The target is the transcription modulator YdgT from Pantoea.

Target sequence: MTAHDYLLKFRKVNNSDSLEKLFDHLNYSLTNDIEIINMYRAADHRRAELVSGGRLYDLGCVPKTVWRYVV

Starting nanobody, numbered sequentially along the chain: QVQLVESGGGVVQPGRSLRLSCAASGFTSHIYLMGWYRQAPGKQRELVASIYVPRDTINYADSVKGRFTISRDNSKNTMYLQMNSLKPEDTAVYYCATIQRPPDTDPFTIHWGQGTQVTVSS

In silico complex, binder last:
């Protein structure tokens, strides 16, 4: 699965608690390094969207100022 | 830049223990994962154990649960893998790895150590 495919999965949830539960499930089940990187990119991207009030960004298009709020 | 130096590999008999160390330096980014991967001949590289650093969440592959313990020493930027009750199927090259996000960007990078051989044979 690509980072975009994982992002679509994460976009099905709309709050941090649901996002982190889905993330933990995937992080537990994935063992392939490429899949893990793609999943981590998507999860972090979705964290950025949620901290921006749910605003959607294309991959690679999250503003630098938003990344400061992703912890 | 980022340097990962593994140590502690070797040849041991089944049922024995090894402790792998990974000394990390040169970080310029947020660290998201510190982990150990392994690759046996003819197999895909697989995750063995990891620490998701932002929440300090630890994960193990099913095949090593209860036998392996991952830990880290923040004061020395060092990660450890304690491997107990070793089996022949644990034979592989073990890699230390980090996944990081550079500041002010969203691309993740993965950094690999050189690998250390672990061989479990009778």
């Amino acid at each position: 699965m690509t980072a975009h495919d994982y992002l679509l999965k994460f976009r099905k949830v709309n709050n941090s608690d649901s996002l982190e539960k889905l993330f933990d499930h995937l992080n537990y089940s994935l063992t392939n390094d490429i899949e893990i990187i793609n999943m981590y990119r998507a999860a972090d991207h979705r964290r950025a969207e949620l901290v921006s009030g749910g605003r959607l960004y294309d991959l690679g298009c999250v503003p630098k100022t938003v990344w400061r709020y992703v912890v | 830049q980022v340097q990962l130096v593994e140590s502690g590999g070797g040849v041991v008999q089944p049922g024995r223990s090894l402790r792998l160390s990974c000394a990390a330096s040169g970080f310029t980014s947020h660290i998201y994962l510190m982990g150990w991967y392994r690759q046996a001949p003819g197999k895909q590289r697989e995750l063995v154990a990891s620490i998701y650093v932002p929440r300090d969440t630890i994960n193990y592959a099913d095949s090593v649960k209860g036998r392996f313990t991952i830990s880290r020493d923040n004061s020395k930027n060092t990660m450890y893998l304690q491997m107990n009750s070793l089996k022949p199927e644990d034979t592989a090259v073990y890699y230390c790895a980090t996944i990081q996000r550079p500041p002010d960007t969203d691309p993740f990078t993965i950094h690999w150590g050189q690998g250390t051989q672990v061989t479990v044979s009778s």

All structures and binding effects described here are computed, and none has been measured.

The first mutant carries Y52L in CDR2. In the starting design, which is the initial template, Tyr52 rests against target Phe23 and Tyr40 and hydrogen-bonds to target Arg47. With Y52L in place, predicted binding falls, and the template stays as it is. The mutant cannot be placed reliably on the target, so its contacts are unknown. Leucine lacks both the ring and the hydroxyl, which may account for the loss.

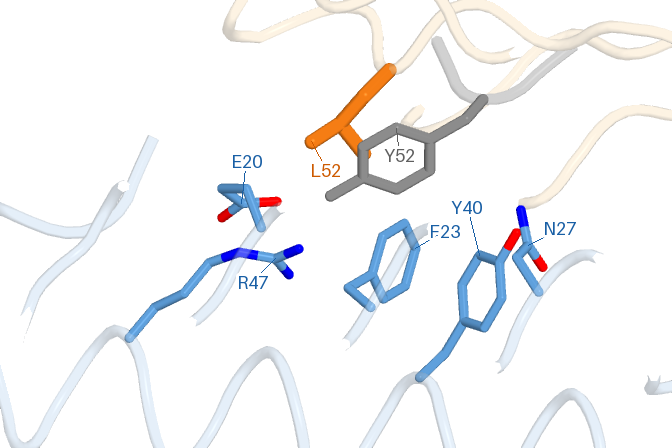
Y52L with target Glu20, Phe23, Asn27, Tyr40 and Arg47, showing the old side chain in gray, the new one in orange and target residues in blue. The close-ups each come from a single predicted structure, whose polar contacts are dashed; the text follows the consensus of the predictions, so the two can differ.

L33F changes a CDR1 leucine that touches target Tyr40. Binding-wise, the L33F mutant is predicted to be improved, and it becomes the template. Phe33 keeps that contact and also reaches target Ile36, as binder Ile99 now does. Binder Tyr37 gains a hydrogen bond to the backbone of target Thr31, while binder Leu47, Tyr52 and Lys65 lose hydrogen bonds. Fuller coverage of the hydrophobic patch probably outweighs those losses.

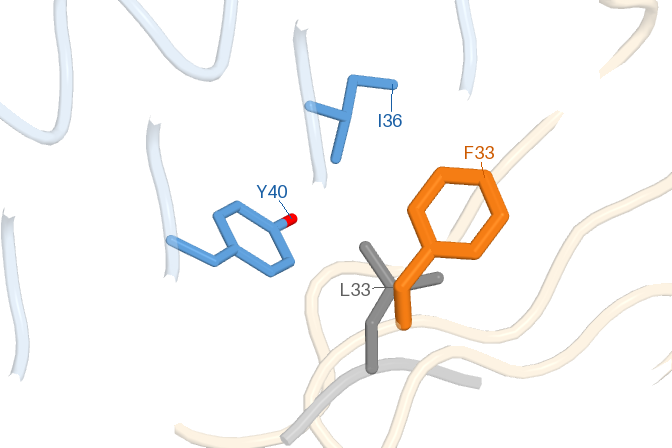
L33F beside target Ile36 and Tyr40.

I99L alters a CDR3 residue lying against target Ile36, Ile37 and Tyr40. The computed effect of I99L on binding is negative, so Ile99 stays. Leu99 retains only target Tyr40. Binder Tyr52 regains its hydrogen bond, but binder Tyr37 loses its own. Isoleucine branches closer to the backbone than leucine, a shape that apparently fits the target isoleucines better.

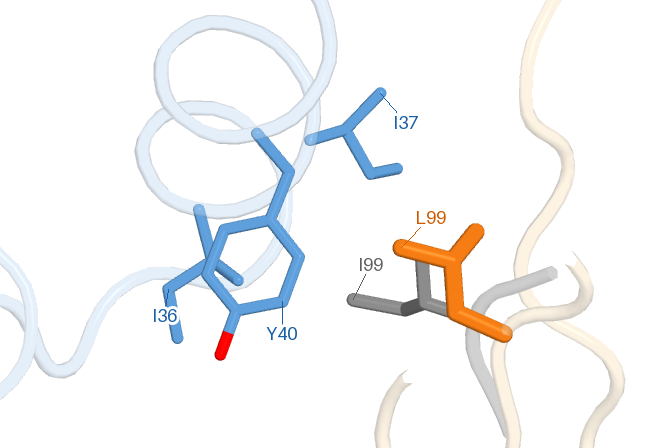
I99L with target Ile36, Ile37 and Tyr40.

T105S removes a methyl group from a CDR3 threonine that only grazes target Trp67. Predicted consequence of T105S: strengthened binding. The mutation joins the template. Ser105 touches the same tryptophan just as lightly and nothing changes elsewhere, so the contacts do not explain the gain.

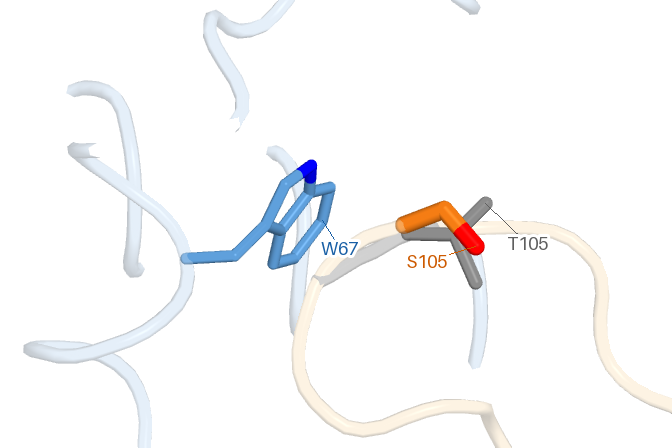
T105S next to target Trp67.

D106K reverses a charge in CDR3. Asp106 sits against target Arg41 and Trp67, forms a salt bridge with that arginine and hydrogen-bonds to the backbone of target Gly60. With D106K, the modelled association with the target seems to deteriorate sharply, and the mutation is dropped. Lys106 finds no stable contact, and binder Tyr32, Phe33 and Tyr37 also lose interactions. A positive side chain cannot replace the salt bridge and is probably repelled by the arginine.

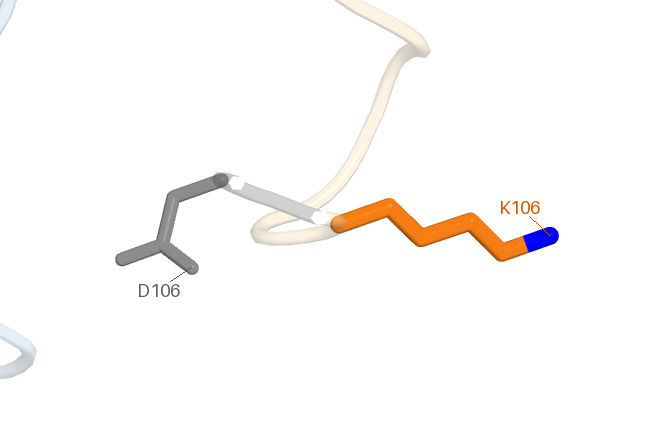
D106K, with the previous binder overlaid on the new pose.

P103Y replaces a CDR3 proline that makes glancing contact with target Trp67. With P103Y in place, computed binding falls, and the template keeps Pro103. Tyr103 leans on target Lys64 and the pose shifts. Binder Phe33 moves from target Ile36 to Ile37, and although binder Leu47 and Tyr52 pick up contacts, binder Tyr32 and Tyr37 lose hydrogen bonds. Proline may matter mainly by restraining the shape of the loop.

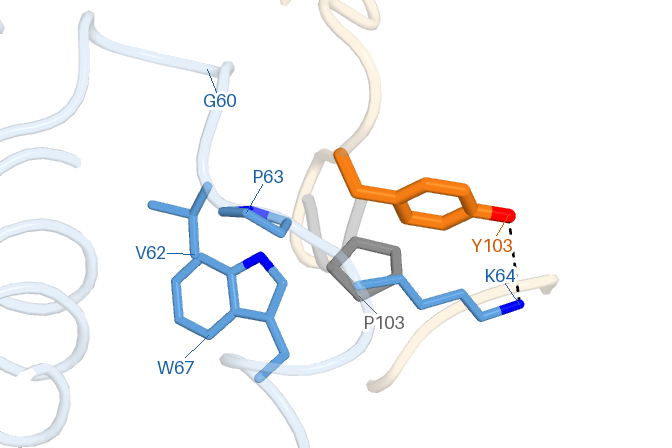
P103Y with target Gly60, Val62, Pro63, Lys64 and Trp67, the previous binder overlaid on the new pose.

Y32R changes a CDR1 tyrosine that contacts target Tyr40 and Asp44 and hydrogen-bonds to the latter. Binding-wise, the Y32R mutant is improved in the prediction and is carried forward. Arg32 still touches target Tyr40, forms a salt bridge with target Asp44 and hydrogen-bonds to the backbone of target Val71. Binder Arg101 also settles against that aspartate. The new charge pair and backbone bond likely outweigh the cost of lying near the positive target Arg47.

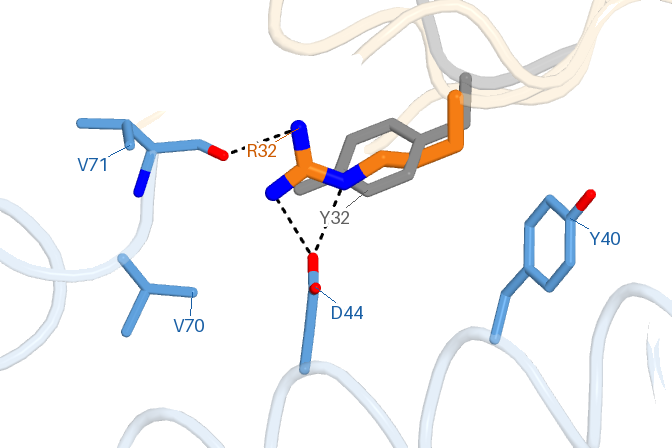
Y32R among target Tyr40, Asp44, Val70 and Val71.

I110M affects a CDR3 isoleucine in contact with target Asp33 and Ile37. The predicted effect of I110M on binding is negative, and the template is unchanged. Met110 touches the same residues, but binder Tyr37 trades its hydrogen bond to target Thr31 for contact with target Asp33. That exchange, or the cost of ordering a more flexible side chain, could explain the decline.

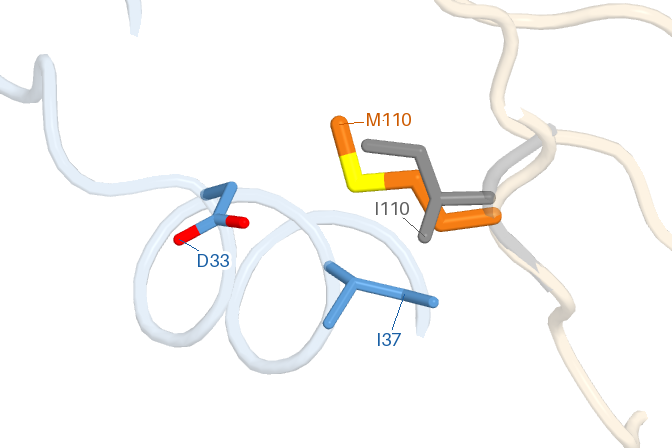
I110M beside target Asp33 and Ile37.

D104Y puts an aromatic ring in place of a CDR3 aspartate that lies against target Lys64. Expected consequence of D104Y: roughly preserved binding. The template keeps Asp104. Tyr104 meets the same lysine, which suggests that this contact does not depend on a negative charge.

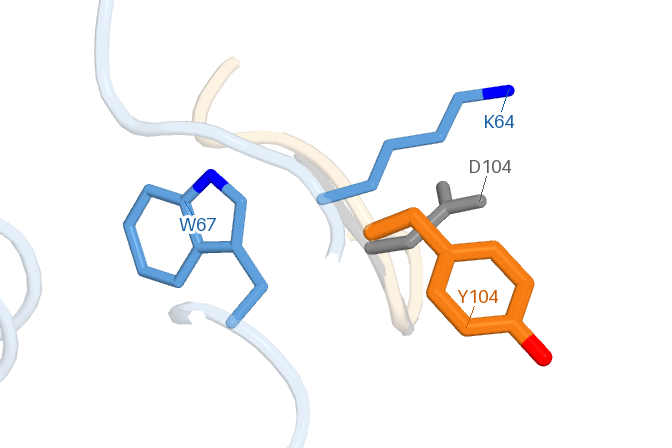
D104Y with target Lys64 and Trp67.

S29G and H30V come together in CDR1. Ser29 has no lasting contact with the target, and His30 only brushes target Val70 and Val71. With both mutations, the modelled association seems to improve, and the pair enters the template. Neither Gly29 nor Val30 holds a contact, so the interface offers no explanation. A change in the loop's preferred shape is possible, but neither mutation can be credited alone.

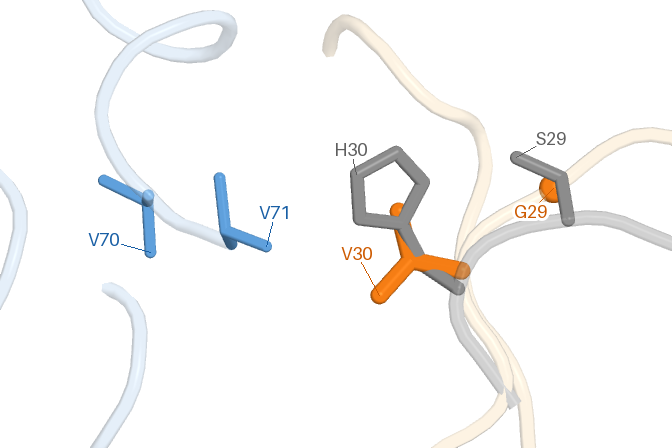
S29G and H30V with target Val70 and Val71.

S105T restores the original threonine where Ser105 lightly touches target Trp67. With S105T in place, predicted binding stays about level, and Ser105 remains. The faint tryptophan contact persists, while binder Arg101 sits less snugly against target Asp44. The earlier advantage of serine does not show in this template, so it may depend on the surrounding sequence.

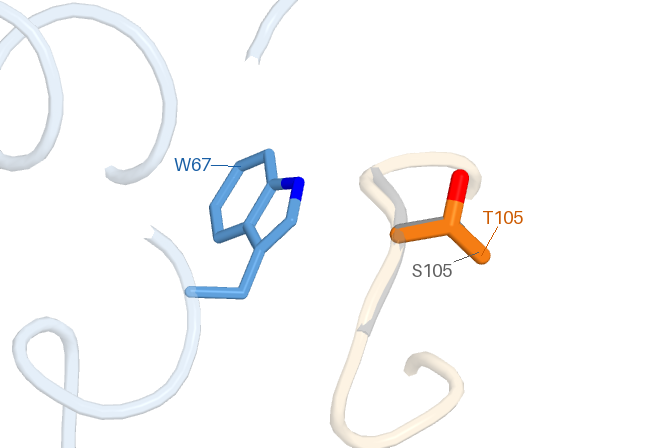
S105T next to target Trp67.

D106L substitutes a nonpolar side chain of similar size for the aspartate that engages target Arg41, Gly60 and Trp67. Binding-wise, the D106L mutant is predicted to be severely impaired, and it is set aside. Leu106 makes no persistent contact, and binder Tyr37 loses its hydrogen bond. Because leucine is neutral, the loss of the aspartate's polar interactions appears to be enough, without any charge repulsion.

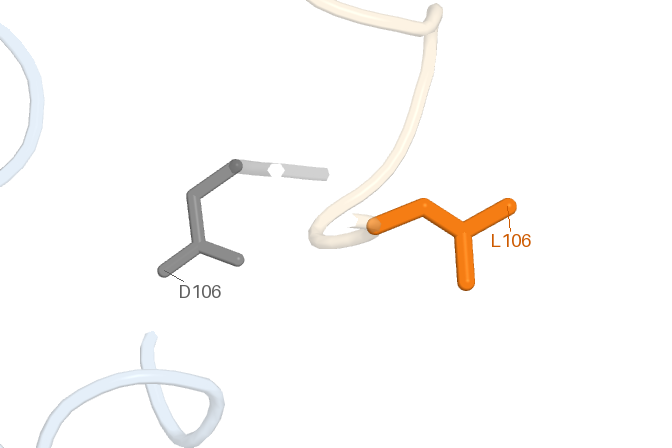
D106L, with the previous binder superimposed on the new pose.

Y52R replaces the CDR2 tyrosine, which in this template touches target Phe23 and Tyr40 and again hydrogen-bonds to target Arg47. The modelled effect of Y52R on binding is negative, so Tyr52 stays. Arg52 contacts target Phe23 and Asn27 and forms a salt bridge with target Asp24, but gives up the tyrosine's other partners. Binder Arg55 and Ile99 gain contacts, while binder Phe33, Tyr37 and Leu47 lose some. Together with Y52L, this suggests that the aromatic site suits a tyrosine, whose loss even a new salt bridge does not repay.

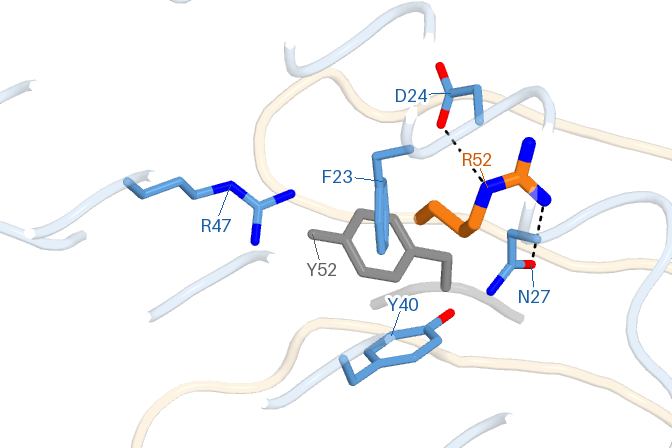
Y52R among target Phe23, Asp24, Asn27, Tyr40 and Arg47.

F33P changes the CDR1 residue whose ring spans target Ile36 and Tyr40. Computed consequence of F33P: greatly weakened binding. The template keeps Phe33. Pro33 reaches only the tyrosine. Binder Leu47 recovers a backbone hydrogen bond with target Thr31, but binder Tyr37, Arg101 and Ile110 all lose interactions. Like the original leucine, proline misses target Ile36, and it may also distort the binder's backbone.

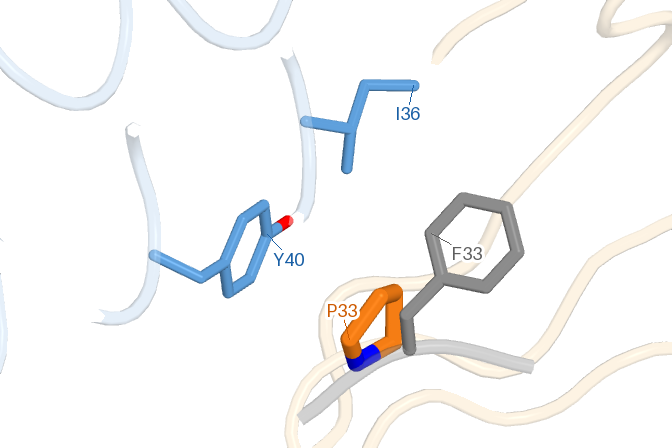
F33P beside target Ile36 and Tyr40.

D106Q puts a longer, neutral amide in place of the aspartate that pairs with target Arg41 and contacts target Gly60 and Trp67. With D106Q, the predicted association seems to deteriorate markedly, and Asp106 is retained. Gln106 has no stable partner, and binder Tyr37, Ile99 and Arg101 lose interactions too. Polarity alone appears insufficient. The lysine, leucine and glutamine results all point to a need for the negative charge, perhaps also at aspartate's short reach.

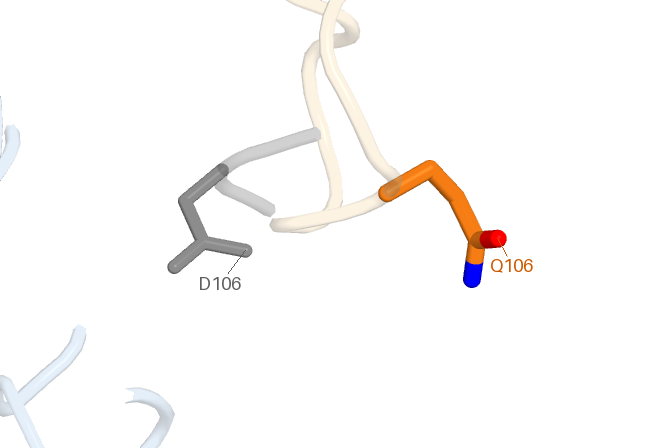
D106Q, with the previous binder laid over the new pose.

R32S and D104N each remove a charge. Arg32 touches target Tyr40, pairs with target Asp44 and bonds to the backbone of target Val71, while Asp104 rests against target Lys64. With both mutations in place, computed binding falls, and neither is kept. Ser32 holds only the tyrosine contact, Asn104 still meets the lysine, and binder Arg101 fits less closely against target Asp44. Position 32 is the likelier cause, given the tolerance of D104Y, although this mutant does not separate the two.

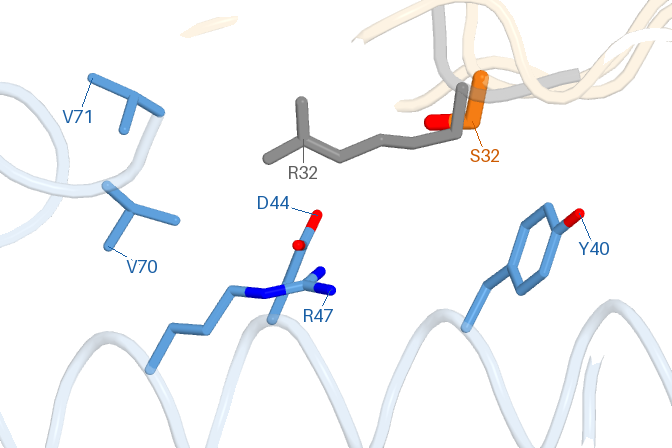
R32S with target Tyr40, Asp44, Arg47, Val70 and Val71.

R32K exchanges one positive side chain for another where Arg32 engages target Tyr40, Asp44 and Val71. Binding-wise, the R32K mutant is predicted to be essentially unchanged, and the template keeps Arg32. Lys32 reproduces the tyrosine contact, the salt bridge and the backbone hydrogen bond, and it also lies near target Arg47. A long, positive side chain seems to be what counts, whichever group carries the charge.

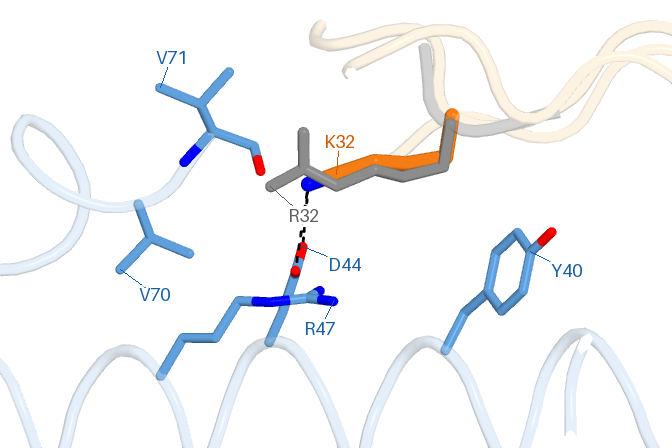
R32K with target Tyr40, Asp44, Arg47, Val70 and Val71.

The best design overall carries S29G, H30V, Y32R, L33F and T105S. It is predicted to bind far better than the starting nanobody, and its interface is modelled with confidence.

Final sequence: QVQLVESGGGVVQPGRSLRLSCAASGFTGVIRFMGWYRQAPGKQRELVASIYVPRDTINYADSVKGRFTISRDNSKNTMYLQMNSLKPEDTAVYYCATIQRPPDSDPFTIHWGQGTQVTVSS

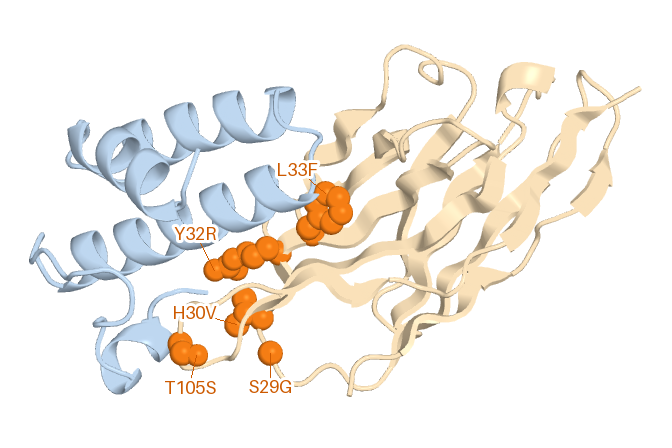
The final complex, with the target in pale blue, the binder in pale orange and the side chains that differ from the start as orange spheres.

The predictions favor a binder that covers the hydrophobic patch of target Phe23, Ile36, Ile37 and Tyr40 and matches the charges beside it. On the binder, this means phenylalanine at 33, tyrosine at 52 and isoleucines at 99 and 110. It also means aspartate at 106, facing target Arg41 and the Gly60 backbone, and arginine or lysine at 32, facing target Asp44.

Other contacts support the modelled interface but are untested by mutation. Binder Arg55 pairs with target Glu20 and Asp24, binder Arg101 pairs with target Asp44, and binder Phe108 lies across target Tyr40, Arg41 and Asp44. The hydrogen bond from binder Tyr37 to the backbone of target Thr31 disappears in many mutants with weaker predicted binding, so it may mark a well-seated pose.

The predictions argue most strongly against replacing binder Asp106 or putting proline at 33. They also disfavor trading binder Tyr52 for leucine or arginine, binder Pro103 for tyrosine, or the binder's Ile99 and Ile110 for differently shaped hydrophobic residues. Binder positions 104 and 105 appear more forgiving, and the Gly29 and Val30 pair is favored for reasons the contacts do not reveal.